Researcher: The target is a Ner winged helix-turn-helix DNA-binding domain-containing protein from Rhizobiaceae.

Target sequence: MHRRQQADKQTHKSDPKIAEMTAIKSKLFAAGLTLLKIDRDYSLPRGTSGTTLREPNVKGERAIAAALGTRPEFLWRTRYHASGLRKSPQPAENYVRPATMAQRQNREAA

Starting minibinder: QVQELLKRLAKSKNPSLIMVGFTYQERLAEIEEELEEAKKKGEEAAARVRAKKARLESKLISIAEEAERKGLSDDEIARRFAQ

Backbone model:
Amino acid sequence: MHRRQQADKQTHKSDPKIAEMTAIKSKLFAAGLTLLKIDRDYSLPRGTSGTTLREPNVKGERAIAAALGTRPEFLWRTRYHASGLRKSPQPAENYVRPATMAQRQNREAA
Amino acid sequence: QVQELLKRLAKSKNPSLIMVGFTYQERLAEIEEELEEAKKKGEEAAARVRAKKARLESKLISIAEEAERKGLSDDEIARRFAQ
């Protein structure tokens, strides 16, 4: 399905964090990498790379990118400018959790 | 057998299957770490963790076998894994 119907209508595709997180998880999975291994290999506190998928964390961003053989600006366009400069301050929406399934169903009733 | 299933999931074009594969790969890695720690504590502790691993692996294999047998769609497969 190469057309996203919700993108052109009043849908909430405006949470690019979900699409970004999904793409990064896909890359990690294809490479056989786990968040556990990344935390261990890069001496991060347990859970740091998992948290990094949901909200900005510069150490986790660097570790995940290094593990994937790339740079953070290629993984997190919501967190980095195309130049590679990290956004400062980070946009507030980068800290907003994605809506749950129940929350989406309630919004459909509107 | 489980690793082959995970490799097939990693090649999927369906985002739901990718997320399932990613999640289960992570859970298996955590269980393997837990098993290594349990082995240091003794065979009873290791046996409990091996049983936990076997249940997770059995769920993966069972869903894959059902999907092949019944021709389940990718979305149906993803829903089975979410349960």

Modeller: All structures here, and all effects of mutations on binding, are computed rather than measured.

Researcher: What does E26D/E33W do to the starting binder?

Modeller: Computed binding goes down sharply. Both positions lie on binder helix 2. E26 hydrogen-bonds to the backbone of target L35 and L36, whereas aspartate, probably too short, loses those bonds and the contact with target T34. W33 lies against target L36 and R46 but gives up glutamate's salt bridges to R40 and R46. The starting design remains the template.

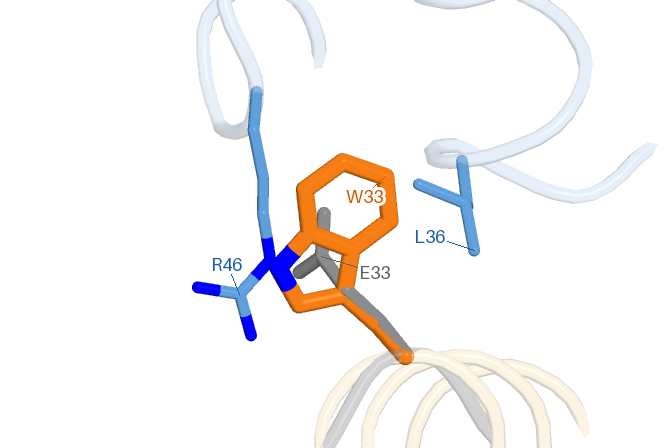
E33W is shown by target L36 and R46, with the old binder overlaid on the new pose, the old side chain gray, the new one orange and target residues blue. Throughout, dashed lines are the polar contacts of just the one model drawn; some don't hold up in repeat predictions, and the text doesn't count them.

Researcher: And M19H/G21I, on the same helix?

Modeller: That ranks lower. H19 trades methionine's packing against target T22 and K25 for a hydrogen bond to K25. I21 reaches target F29, which glycine only grazes, but the binder shifts: its L9 leaves F29, and its Q25 loses a hydrogen bond to the target L33 backbone. New contacts elsewhere apparently fail to compensate.

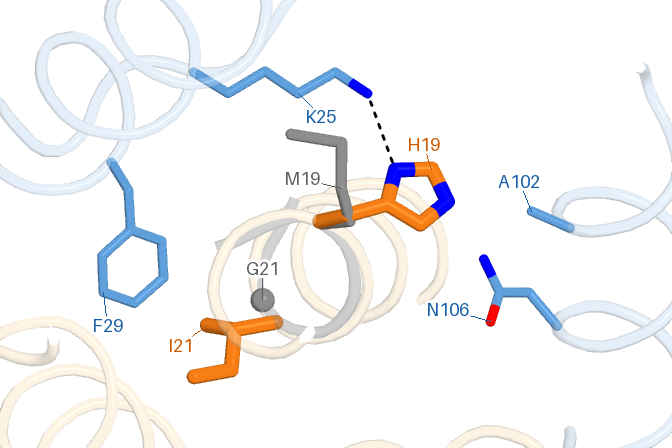
M19H/G21I appears with target K25, F29, A102 and N106, the old binder overlaid on the new pose.

Researcher: What about I18V/M19H?

Modeller: Computed binding goes down. H19 makes the same trade, while the smaller V18 keeps target S26 but no longer reaches F29. Reduced nonpolar contact is a plausible cause, at either position.

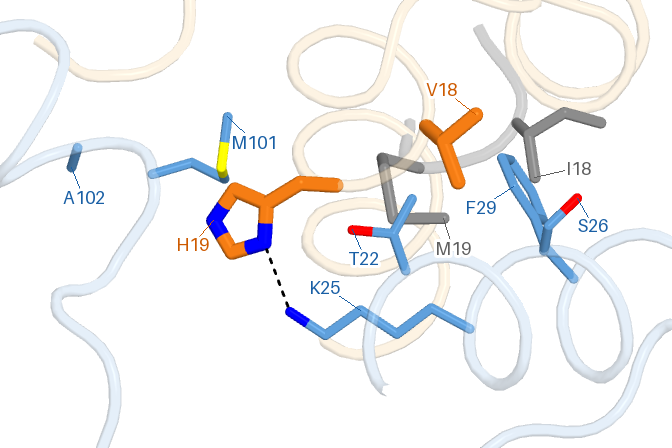
I18V/M19H is drawn among target T22, K25, S26, F29, M101 and A102.

Researcher: How does I18E/E26M fare?

Modeller: It ranks far lower, with no reliable placement of the binder. I18E puts a charge where isoleucine meets target S26 and F29, and methionine cannot reproduce E26's bonds to the target backbone. Either could be responsible.

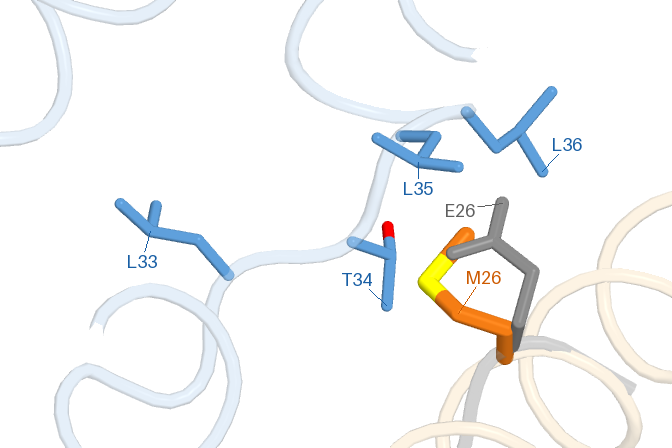
E26M is overlaid on the template's pose beside target L33, T34, L35 and L36.

Researcher: What happens with Q25M/E26D?

Modeller: The design ranks lower. M25 still touches target F29, G32 and T34, but lacks the amide that bonds to the L33 backbone. D26 keeps the bond to target L35 while losing the L36 bond and the T34 contact. Both appear to loosen the hold on this target loop.

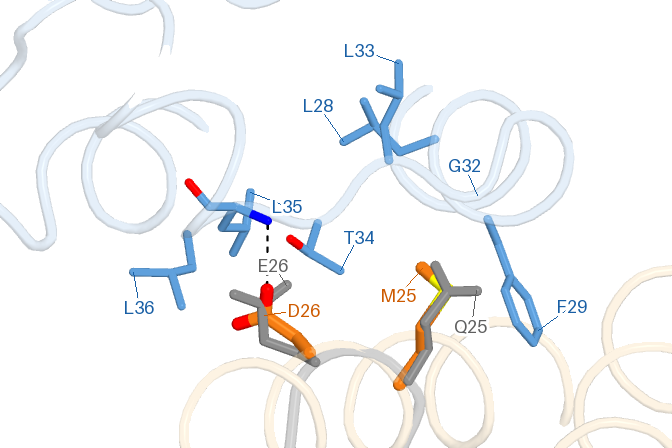
Q25M/E26D is shown with target L28, F29 and G32 through L36.

Researcher: And F22E/A29W?

Modeller: Computed binding falls steeply, and the pose is uncertain. In the template, binder F22 nestles among target K25, L28, F29 and L35, a largely nonpolar site that probably suits a carboxylate poorly. Tryptophan may also be too large where binder A29 meets target T34.

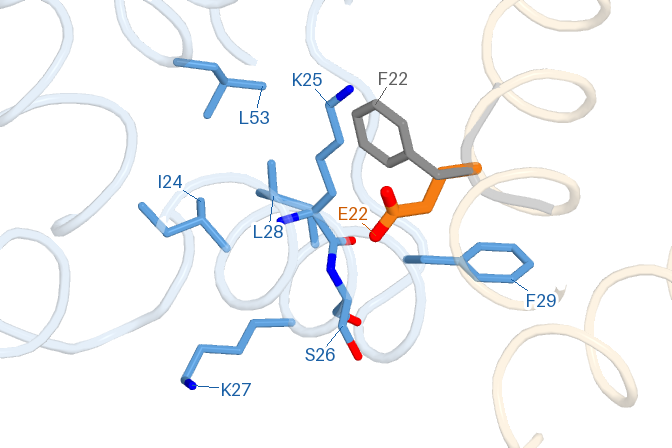
F22E is superimposed on the template's pose, with target I24 through F29 and L53.

Researcher: What does the round with A10V/E33D show?

Modeller: A lower rank. V10, on binder helix 1, adds target A30 to its contact with F29. D33 preserves the salt bridges to target R40 and R46 but leaves L36, and binder E26 loses its bond to that residue's backbone. This suggests that charge pairing alone does not satisfy this patch.

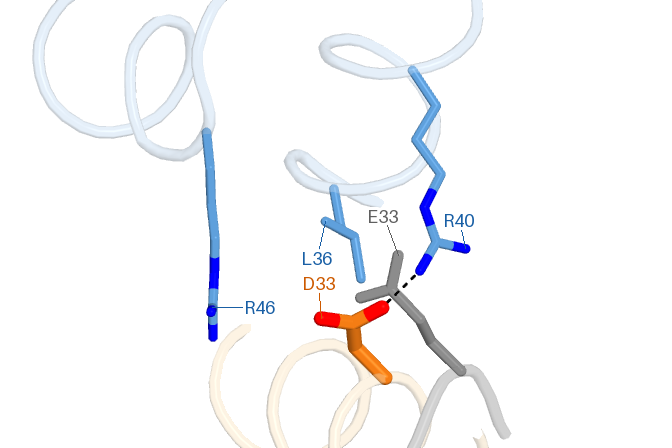
E33D appears beside target L36, R40 and R46.

Researcher: How about tyrosines, L9Y/F22Y?

Modeller: Computed binding goes far down, leaving no dependable pose. Binder L9 and F22 both rest against target F29 in the template. The hydroxyl at 22 may fit the nonpolar site badly, or the ring at 9 may crowd it; this round cannot separate them.

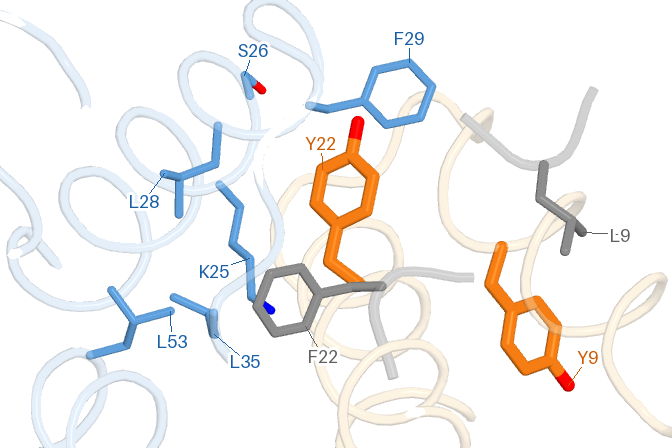
L9Y/F22Y is drawn with target K25, S26, L28, F29, L35 and L53.

Researcher: And G21W/E26I?

Modeller: It ranks much lower, and its contacts cannot be assigned with confidence. Tryptophan adds considerable bulk where glycine skims target F29, possibly obstructing close approach. Isoleucine has no polar group to replace E26's bonds to the target loop.

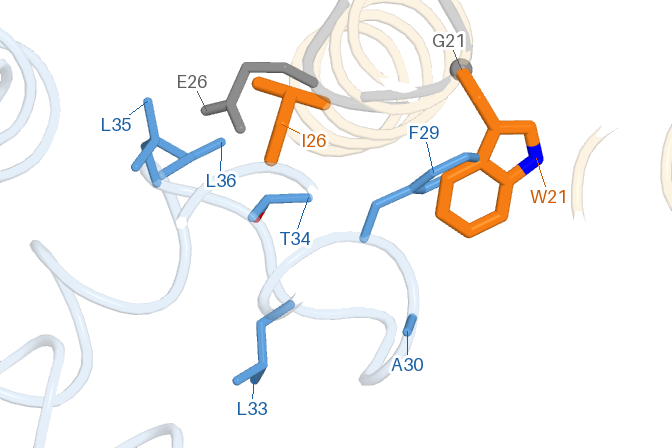
G21W/E26I is laid onto the template's pose near target F29, A30 and L33 through L36.

Researcher: What comes of E26F/E33G?

Modeller: A large drop in computed binding, without a trustworthy pose. Phenylalanine cannot supply the bonds to target L35 and L36. Glycine removes the side chain that pairs with target R40 and R46, and may also destabilize the binder's helix.

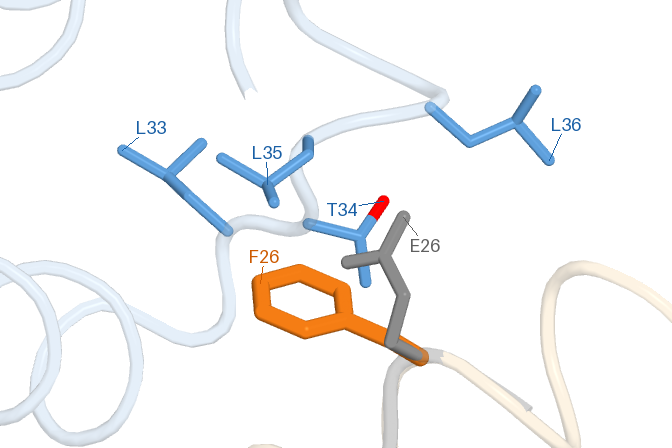
E26F is placed on the template's pose beside target L33 through L36.

Researcher: Where does F22A/E33D rank?

Modeller: Far below the template, with the binder's position unresolved. Alanine would leave the space beside target L28 and F29 largely empty. E33D shortens the side chain that touches target L36, so it may contribute too.

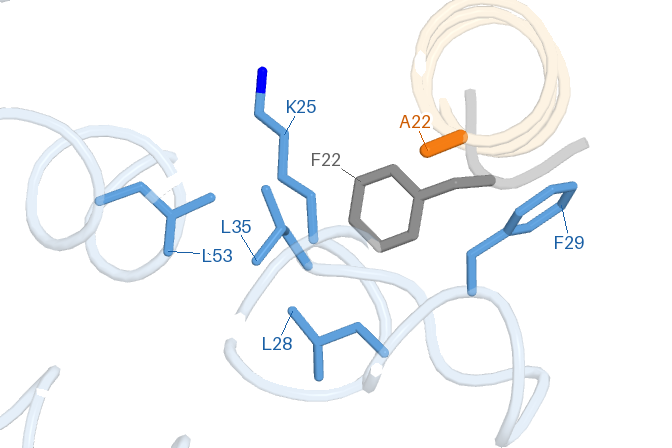
F22A is shown among target K25, L28, F29, L35 and L53.

Researcher: And F22T/E30D?

Modeller: Computed binding again drops heavily, and no convincing pose emerges. Binder E30 only brushes target L36 and R46, so exchanging the well-packed F22 ring for small, polar threonine is the likelier cause, though it is not isolated.

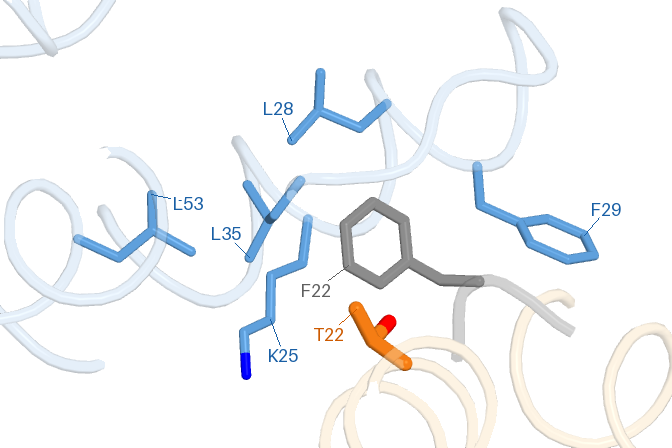
F22T appears with target K25, L28, F29, L35 and L53.

Researcher: What does M19S/E26M do?

Modeller: It ranks far lower. Serine loses target T22 and scarcely reaches K25. M26 still lies against target T34 and L35, but without glutamate's hydrogen bonds. Filling that space may be insufficient, although the lost packing at 19 could matter as well.

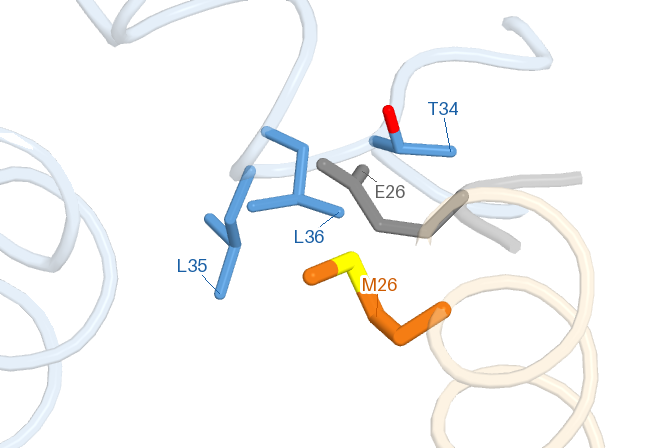
E26M is drawn beside target T34, L35 and L36.

Researcher: How does M19E/Q25I compare?

Modeller: Computed binding goes down. E19 replaces methionine's packing with a salt bridge to target K25. I25 keeps target F29 but loses G32, T34 and the bond to L33. Binder I18 gains target K25, while binder L6 leaves F29. The new charge pair seemingly cannot offset the losses.

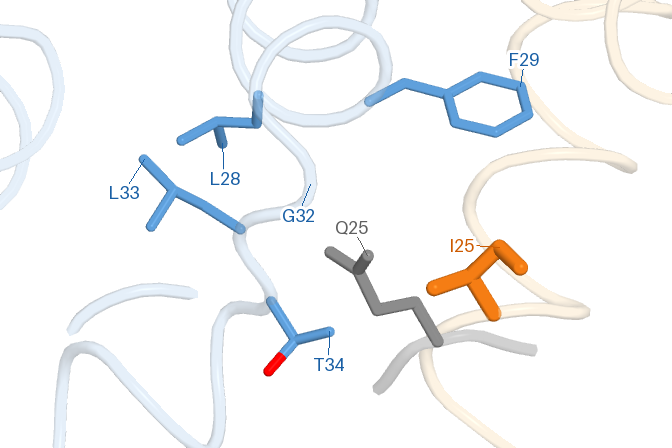
Q25I is shown with target L28, F29, G32, L33 and T34.

Researcher: And E26Q/E33W?

Modeller: This ranks higher and becomes the template. Q26 keeps contact with target T34 and L35 and the bond to the L35 backbone, though not the bond to L36. W33 spreads over target L36, R40 and R46 in place of the salt bridges, and binder Q25 loses its bond to target L33.

Aromatic rings often sit well against leucine and arginine, but neither mutation can take sole credit. Since E26D/E33W ranks far lower, glutamine does outperform aspartate alongside W33, plausibly because its length preserves backbone bonding.

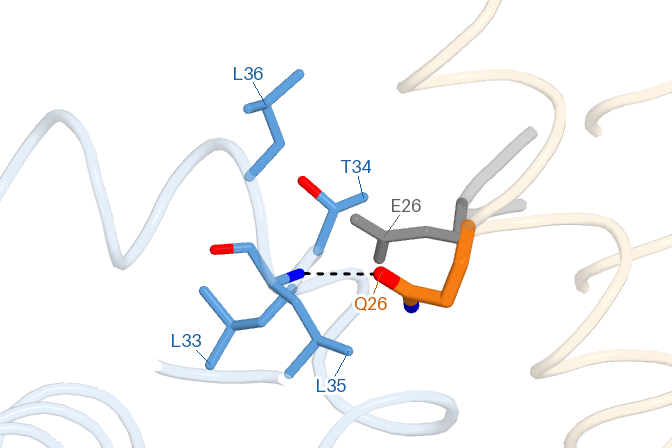
E26Q appears next to target L33, T34, L35 and L36.

Researcher: What does L6W/E30D do on that template?

Modeller: Computed binding goes up, and both mutations carry forward. W6, on helix 1, meets target F29 as leucine does, perhaps offering a broader surface. D30, like the glutamate before it, hardly touches the target near L36. The contacts do not clearly explain the gain.

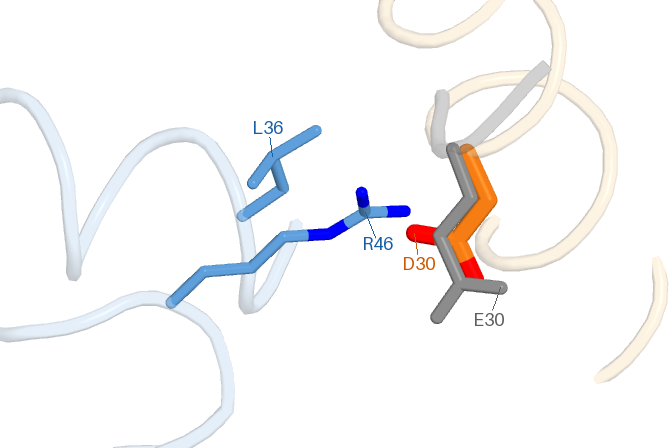
E30D is drawn with target L36 and R46.

Researcher: And G21L/Q25E?

Modeller: That ranks far lower, so the template stays. E25 touches target F29 as glutamine does, and L21 now presses against it too. The binder shifts, and its F22 loses target F29 while gaining L53. As with G21I, added bulk at 21 may displace the helix, though the new charge could also contribute.

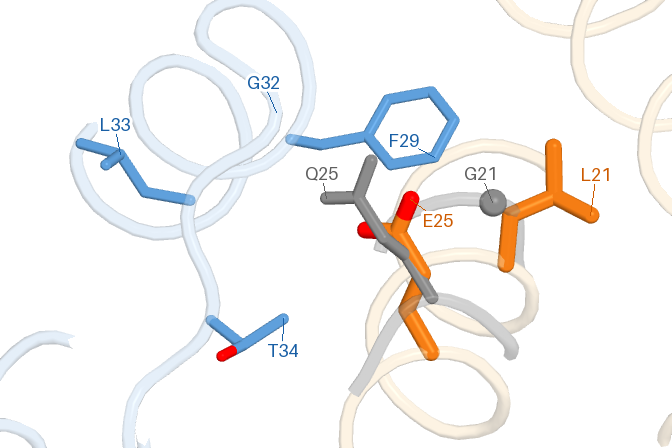
G21L/Q25E is shown beside target F29, G32, L33 and T34.

Researcher: What about Q25H/D30W?

Modeller: It ranks higher, making it the new template. H25 extends glutamine's contact with target F29 to G32 and T34. W30 settles against target L36 and R46, which aspartate scarcely reaches. Binder Q26 gains a bond to the target L33 backbone, while binder F22 loses target L35 and binder W33 loses target R40. Fuller coverage of the loops may explain the gain, but the credit cannot be divided.

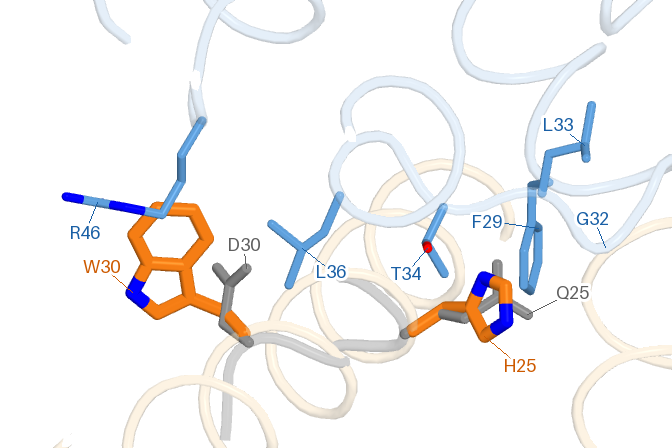
Q25H/D30W appears with target F29, G32, L33, T34, L36 and R46.

Researcher: And M19K/A29L?

Modeller: Computed binding goes down sharply, with no reliable pose, and neither mutation is kept. Binder M19 lies along target T22, K25 and S26, where lysine could be repelled by K25. Leucine may overcrowd the spot where binder A29 meets target T34.

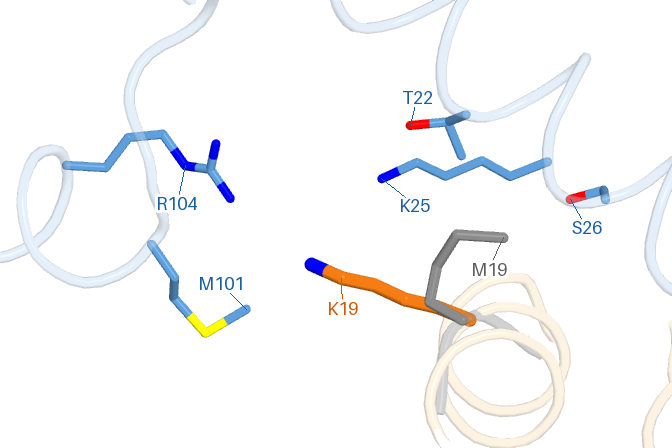
M19K is overlaid on the template's pose near target T22, K25, S26, M101 and R104.

Researcher: Which design is best overall?

Modeller: The one carrying L6W/Q25H/E26Q/E30W/E33W, which ranks far above the start and has a confidently predicted interface.

Final sequence: QVQELWKRLAKSKNPSLIMVGFTYHQRLAWIEWELEEAKKKGEEAAARVRAKKARLESKLISIAEEAERKGLSDDEIARRFAQ

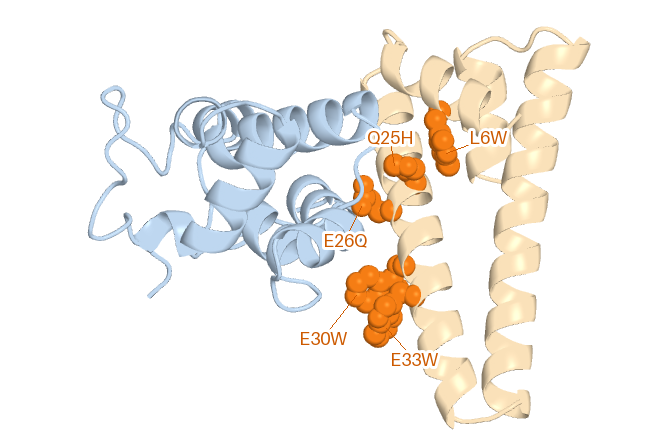
The whole final complex shows the target in pale blue, the binder in pale orange and side chains that differ from the start as orange spheres.

Researcher: So what does this target want from a binder?

Modeller: The predictions favor nonpolar packing around target F29, supplied by binder W6, L9, A10 and F22, with binder I18 and M19 covering the same target helix from T22 to S26. Along the target's G32 to L35 stretch, they favor histidine at binder position 25 and, at 26, a side chain long and polar enough to bond to the backbone, as glutamine is. Over target L36 and R46, they favor tryptophans at binder positions 30 and 33.

Because the mutations come in pairs, the cautions are inferences. In the binder, the predictions argue against replacing F22, even with tyrosine, against polar or charged replacements for M19, against aspartate or nonpolar residues at 26, and against added bulk at G21 or A29.